Interviewer: The target is 7,8-dihydroneopterin aldolase from Bacteroidota: MENRITINDIRSYAFHGCMAEEEKTGAFFRTDVEMETDFRQAAENDDISGTVNYAAVYGIVQAEMKIRSRLIENVAYRIFVSIKKTFPQIKHLRIRVAKLNPPMDGNVGSAAVEIND

The starting nanobody, numbered sequentially, is: QVQLQESGGGLVQAGGSLRLSCAASGHTDSIKAVGWFRQAPGKEREFVGAILSIVGEASYADSVKDRFTISRDNAKNTVYLEMNNLKPEDTAVYYCAAGTNGNAWWPREGEYNYWGQGTQVTVSS

Modelled complex:
């Protein structure tokens, strides 16, 4: 049986990117988090101790997004590591970070990276 | 295997400030969250706020949100509670507690594995 908790569409305003303009003009980012953990006992007993505190996960995402990275891969990696370290009960973690309306030639809605274990 | 020691309590006039310290020793790498609780005479112990050890993000009870700040110094294994604009109703014994899981950030005593002895804060009118 596969049990997942998801936090979708976390919006952040941040300054990640390689271009000089991106240090001064930020962009909007979307982060999605998916966590596999065995929360069956928490669900049966209405008890948080066996699950994952999604408000804390949200706090981790926002804290890491405040630290500028040149690469979206780097901020996604930092989020991934921080969540895994903070919640040992997570069996599998998926992190997707998307830069919305990226500053590039062309008509692109978003550019994203995804890390899974 | 984790020991916690509060310090910095005392007597202060209303409107004043105090800074409490919570020094951790032992297996401090296992600490994922540090919380502050307080207990006034004749009342139940209540949550004040907590900080996630890895990222330093803090949350607060509504009654203290604009006046108290939690911070950390990882090099000293110490968490601070900075209390400003203190009121007589802030008078209590203040406890720090450490959790080995990020779920401790949710204001629930059962998620905290280690507790300090407490330090008295008294706010005179």
């Amino acid at each position: 049986m596969e049990n997942r908790i998801t936090i979708n569409d976390i919006r952040s305003y941040a300054f990640h990117g390689c271009m000089a303009e991106e240090e001064k003009t930020g962009a909007f980012f979307r982060t999605d988090v998916e966590m596999e953990t065995d929360f069956r006992q928490a669900a049966e007993n209405d008890d948080i101790s066996g699950t994952v505190n999604y408000a804390a996960v949200y706090g981790i995402v926002q804290a890491e997004m405040k630290i500028r990275s040149r690469l979206i891969e780097n901020v996604a990696y930092r989020i991934f590591v921080s969540i895994k370290k903070t919640f040992p009960q997570i069996k599998h973690l998926r992190i997707r970070v998307a830069k919305l309306n990226p500053p590039m030639d062309g008509n692109v809605g978003s550019a994203a990276v995804e890390i899974n274990d | 295997q984790v020991q916690l020691q509060e310090s910095g309590g005392g007597l202060v006039q209303a409107g004043g400030s105090l800074r409490l310290s919570c020094a951790a020793s032992g297996h401090t790498d296992s600490i994922k969250a540090v919380g502050w609780f307080r207990q006034a005479p004749g009342k139940e112990r209540e949550f004040v706020g907590a900080i996630l050890s890895i990222v330093g993000e803090a949350s607060y009870a509504d009654s203290v949100k604009d006046r108290f700040t939690i911070s950390r110094d990882n090099a000293k294994n110490t968490v601070y509670l900075e209390m400003n604009n203190l009121k007589p109703e802030d008078t209590a014994v203040y406890y720090c507690a450490a959790g080995t899981n990020g779920n401790a950030w949710w204001p629930r005593e059962g998620e905290y594995n280690y507790w300090g002895q407490g330090t008295q804060v008294t706010v005179s009118s």

Designer: All structures and binding effects here are computed predictions, not laboratory measurements.

Interviewer: The binder's L52 touches target A56, and its V55 touches target I60, A63 and E64. Is L52Y/V55L bad news for binding?

Designer: Yes, very bad news in the prediction. No reliable pose emerges. Both CDR2 side chains grow, so they may crowd the target's helix.

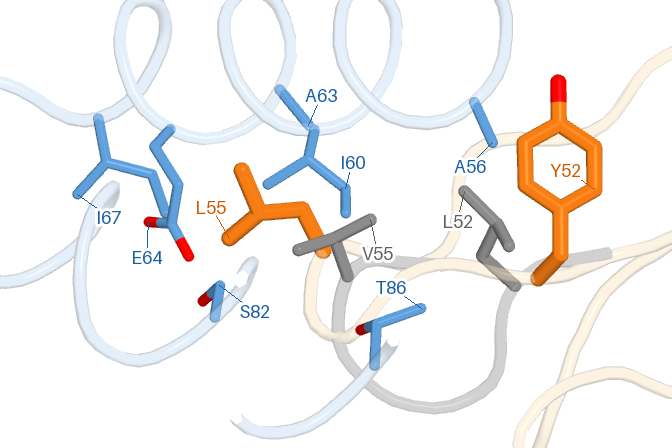
L52Y/V55L overlaid on the earlier pose near target A56 and I60, with old side chains gray, new ones orange and target residues blue. In every panel, a dashed line is a polar contact in that particular model; the description keeps to bonds found in a majority of the models.

Interviewer: In CDR3, N103 hydrogen-bonds to the backbone of target T51 and N53, while W106 rests on target I48 and N53. Does N103D/W106H give the target a stronger partner?

Designer: No, a far weaker one is predicted, with no settled placement. Aspartate lacks asparagine's hydrogen-bond donor, which may matter, though histidine could share the blame.

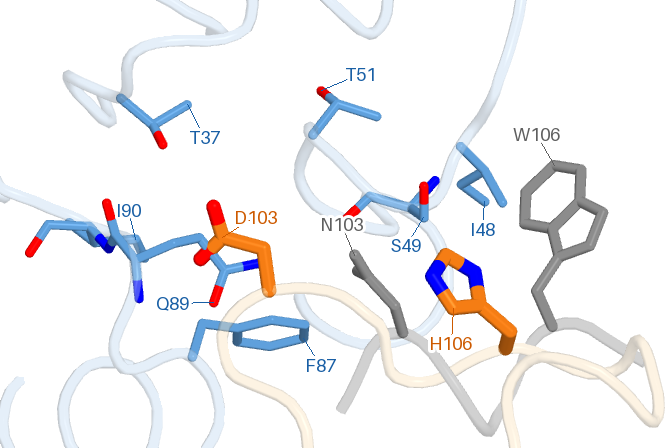
N103D/W106H overlaid on the earlier pose near target I48 and T51.

Interviewer: Binder S53 makes no lasting contact, and W106 lies against target I48 and N53. Does S53L/W106G make a better or worse binder?

Designer: A better one, as modelled, and it becomes the current lead. Neither new residue holds the target. Binder N103 and W105 gain contacts with target N53, while N101 trades its hydrogen bond to target Q89 for packing. Losing the bulky ring may let CDR3 settle differently.

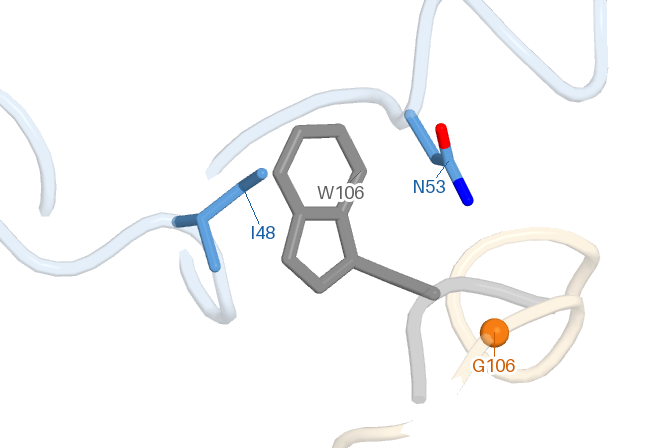
W106G beside target I48 and N53.

Interviewer: In CDR1, K32 hydrogen-bonds to target K85's backbone and touches T86. V55 sits on the target helix, and N103 grips the T51–N53 loop. How does K32Q/V55L/N103Q affect binding strength?

Designer: Predicted strength drops sharply. Q32 loses the hydrogen bond, L55 gives up target A63 and E64 for G59, and Q103 bonds to target I48 instead of T51. Side-chain reach probably matters, though the effects are entangled.

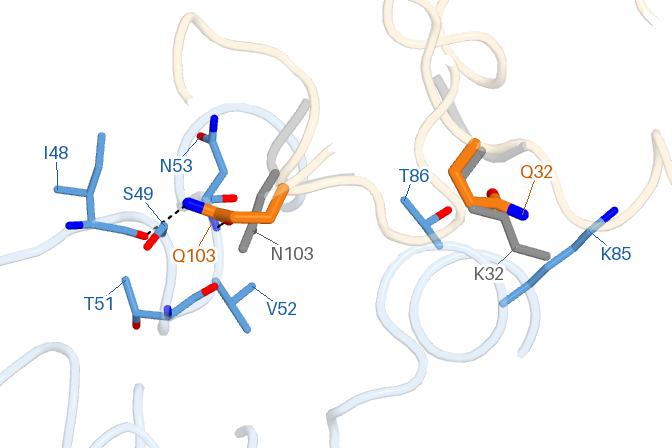
K32Q and N103Q with target I48, T51, N53 and K85.

Interviewer: Binder L52 meets target A56, and binder E57 meets target G59. Does L52V/E57G harm binding?

Designer: Yes, severely by the prediction, which finds no dependable pose. Both side chains shrink, perhaps leaving the helix poorly covered.

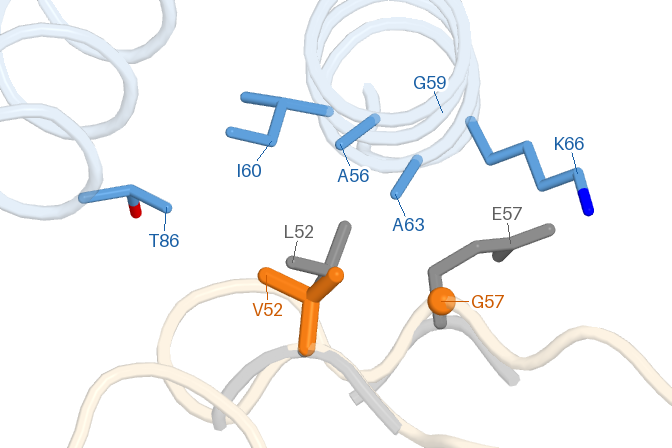
L52V/E57G overlaid on the earlier pose near target A56 and G59.

Interviewer: Binder I54 contacts target S82 and K85, and N103 bonds to the target loop. Is I54V/N103F a stronger partner?

Designer: No, it is computed to be much weaker, and its position is uncertain. Phenylalanine's ring cannot supply asparagine's hydrogen bonds, a plausible cause.

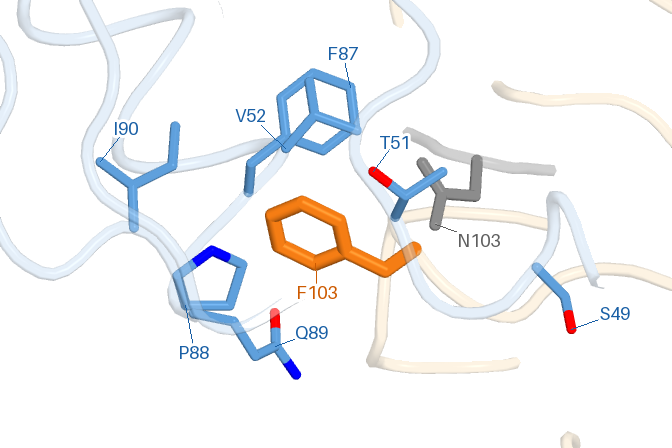
N103F near target T51, V52 and F87.

Interviewer: K32 bonds to target K85, I54 lies on target S82 and K85, and binder A58 has no stable contact. Better or worse with K32R/I54V/A58P?

Designer: Better in the model, so this is now the current lead. R32 and V54 keep their predecessors' contacts, and L52 gains target I60, though W105 loses its backbone bond to target N53. P58 stays off the target but might stiffen CDR2. Valine's acceptance here points to N103F as the previous variant's problem.

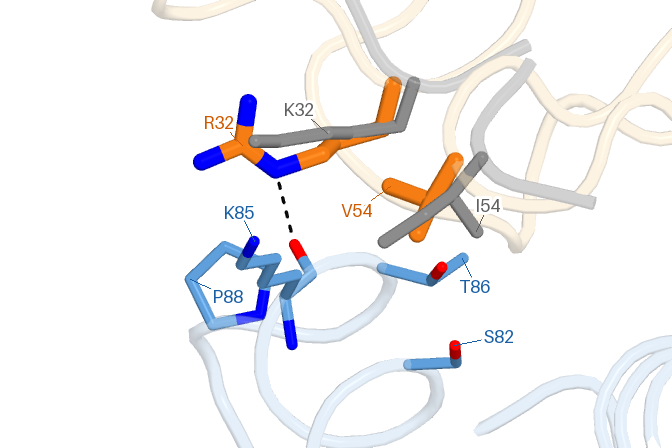
K32R and I54V with target S82, K85 and T86.

Interviewer: Binder N101 touches target Q89, and G102 shares a backbone hydrogen bond with target T86. What does N101D/G102T do to binding?

Designer: Expected binding falls steeply, with no convincing pose. That backbone bond may need glycine's compactness or unusual angles, though the added charge could also hurt.

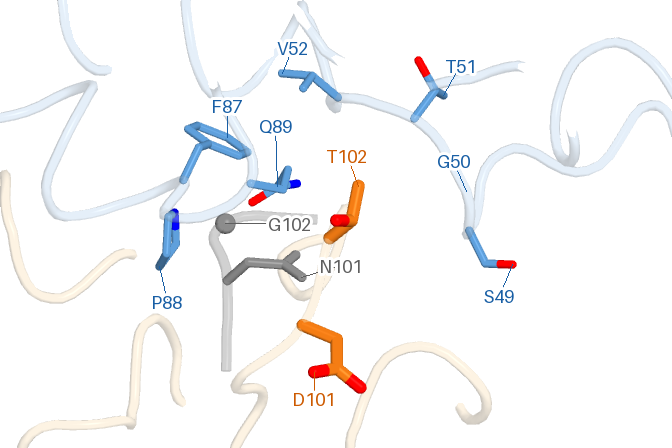
N101D/G102T overlaid on the earlier pose near target F87, P88 and Q89.

Interviewer: R32 bonds to target K85, L52 covers target A56 and I60, and binder T100 grazes target P88. Is R32P/L52V/T100S bad news?

Designer: Yes, predicted binding is far poorer, and the pose is unresolved. Proline has no side-chain donor for K85, and valine may fall short of the helix.

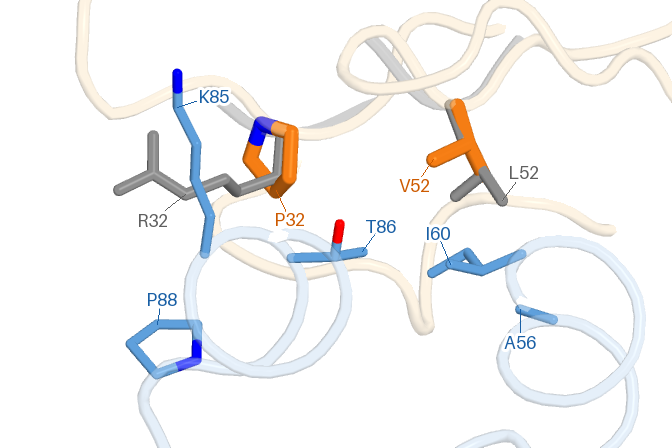
R32P and L52V near target A56, I60 and K85.

Interviewer: R32 holds target K85, V55 contacts target I60, A63 and E64, and N101 meets target Q89. Does R32L/V55D/N101R offer a stronger partner?

Designer: No, a far weaker one in the model, lacking a trustworthy placement. Aspartate would bring negative charge against greasy I60 and acidic E64, one of several possible causes.

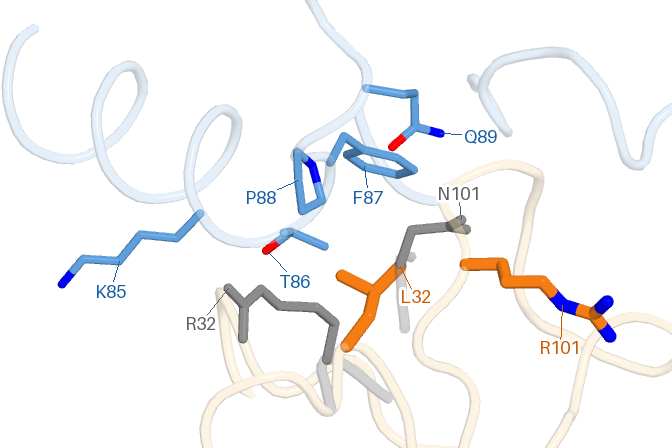
R32L and N101R overlaid on the earlier pose near target K85 and Q89.

Interviewer: R32 and N103 both hydrogen-bond to target backbone. Is R32L/N103L better or worse?

Designer: Much worse, as computed, and no pose is credible. Leucine can form neither set of bonds, so greasy packing seems a poor substitute.

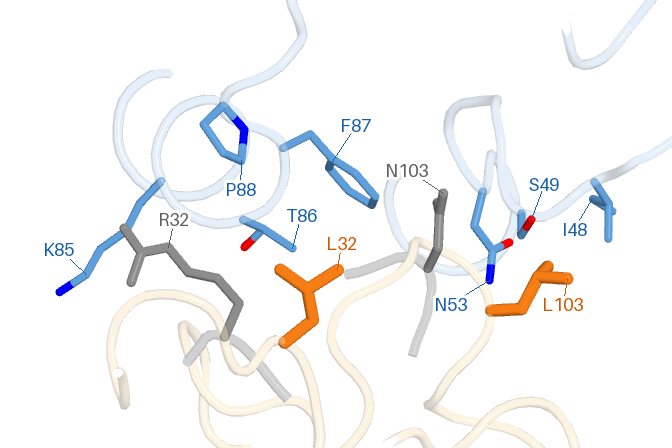
R32L/N103L near target N53, K85 and T86.

Interviewer: R32 bonds to target K85, V55 spans target I60, A63 and E64, and T100 brushes target P88. What is the impact of R32K/V55I/T100N?

Designer: Predicted binding decreases. K32 keeps the bond, and N100 only skims target T86 and P88. I55 swaps target E64 for G59, while V54 moves from target K85 to I60. The extra bulk may displace CDR2.

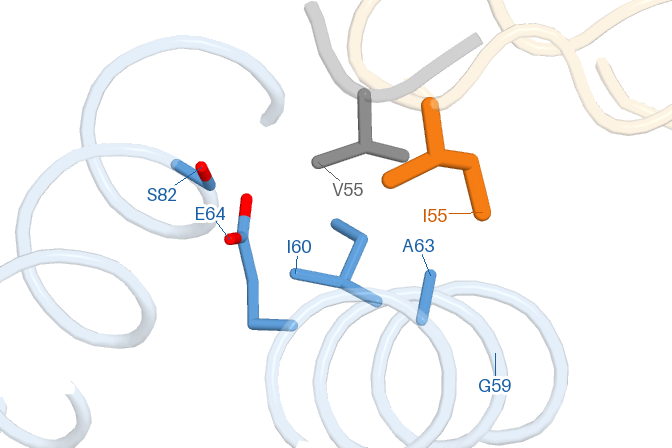
V55I with target G59, I60, A63 and E64.

Interviewer: R32 and G102 hydrogen-bond to neighbouring target residues, K85 and T86. Does R32T/G102N hurt?

Designer: Yes, badly in the prediction, with no clear binding arrangement. Threonine is probably too short, and asparagine may crowd the backbone pairing.

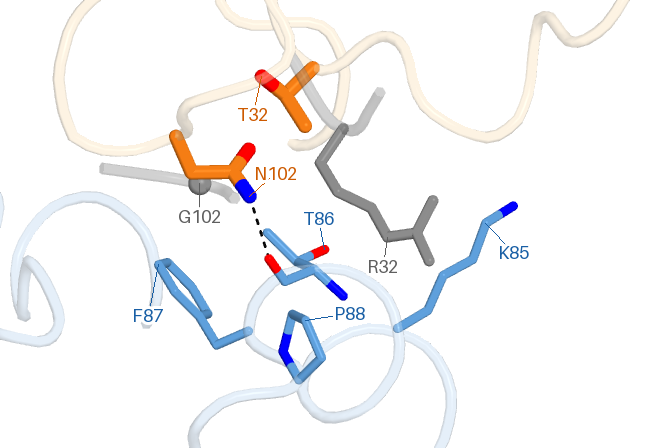
R32T/G102N near target K85 and T86.

Interviewer: L52 covers target A56 and I60, G102 pairs with target T86, and N103 holds target T51 and N53. Is L52I/G102T/N103V a stronger partner?

Designer: No, it is expected to be far weaker, without a reliable pose. All three replacements branch close to the backbone, which may restrict the loops, and valine removes the amide.

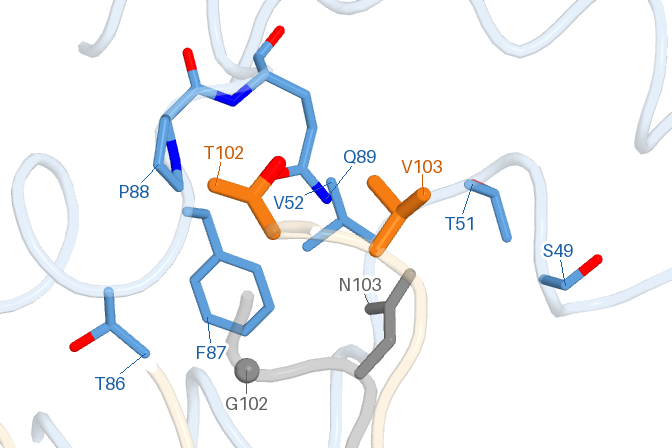
G102T and N103V overlaid on the earlier pose near target T51, V52 and T86.

Interviewer: V54 touches target S82 and K85, and binder W105 lies over target A55 and A56. Better or worse with V54Y/W105M?

Designer: Worse, the model says. Y54 keeps both contacts, but M105 only grazes target N53 and A56. L52 also loses target A56, and V55 loses target A63. Flexible methionine may cover these small alanines less well than a flat ring.

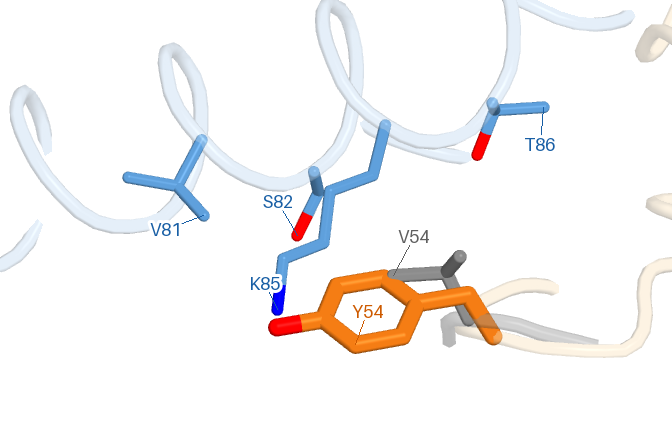
V54Y with target S82, K85 and T86.

Interviewer: R32 bonds to target K85, and L52 rests on target A56 and I60. How does R32F/L52P change binding?

Designer: Computed binding falls heavily, and no pose stands out. Phenylalanine forfeits the hydrogen bond, and proline may distort CDR2.

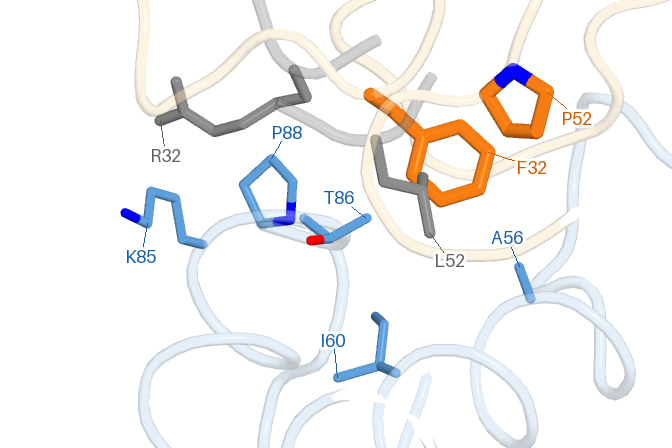
R32F/L52P near target A56, I60 and K85.

Interviewer: R32 again contacts target K85 and T86, and W105 covers target A55 and A56. Is R32K/W105Y bad news?

Designer: No, good news in the prediction, and it becomes the current lead. K32 and Y105 preserve those contacts, and E57 regains target G59. The smaller ring may fit more snugly, but the contacts don't establish which replacement helps.

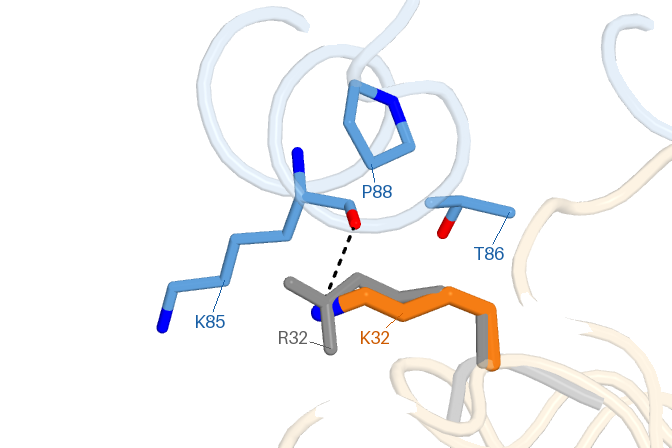
R32K with target K85, T86 and P88.

Interviewer: Which design is best overall?

Designer: That one, predicted to bind far better than the start, with a confidently modelled interface. It carries S53L/I54V/A58P/W105Y/W106G, with K32 restored: QVQLQESGGGLVQAGGSLRLSCAASGHTDSIKAVGWFRQAPGKEREFVGAILLVVGEPSYADSVKDRFTISRDNAKNTVYLEMNNLKPEDTAVYYCAAGTNGNAYGPREGEYNYWGQGTQVTVSS

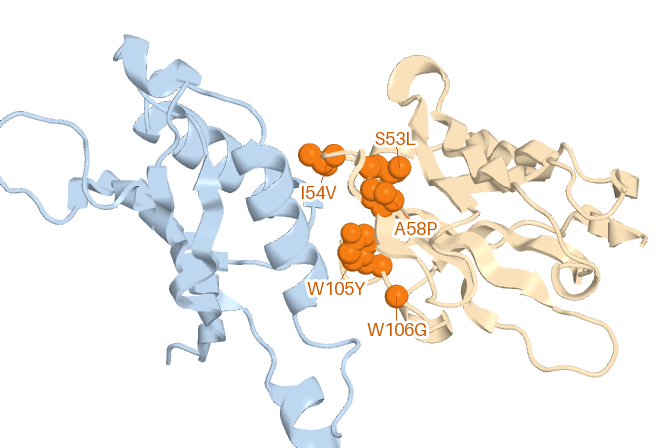
The final complex, target pale blue and binder pale orange, with side chains changed from the start as orange spheres.

Interviewer: What does this target want from a binder?

Designer: The predictions favor hydrogen bonds to its backbone: lysine or arginine at binder position 32 for target K85, glycine at 102 for T86, and asparagine at 103 for T51 and N53. Against the target's helices, they favor modest hydrophobic side chains at binder L52, V54 and V55, plus an aromatic ring at 105. Binder E57, N101, R108 and E111 add packing, while W106 is dispensable.

They disfavor short or greasy residues at 32, replacing L52, G102 or N103, and enlarging or charging V55. Every variant combines replacements, so these individual preferences remain inferences.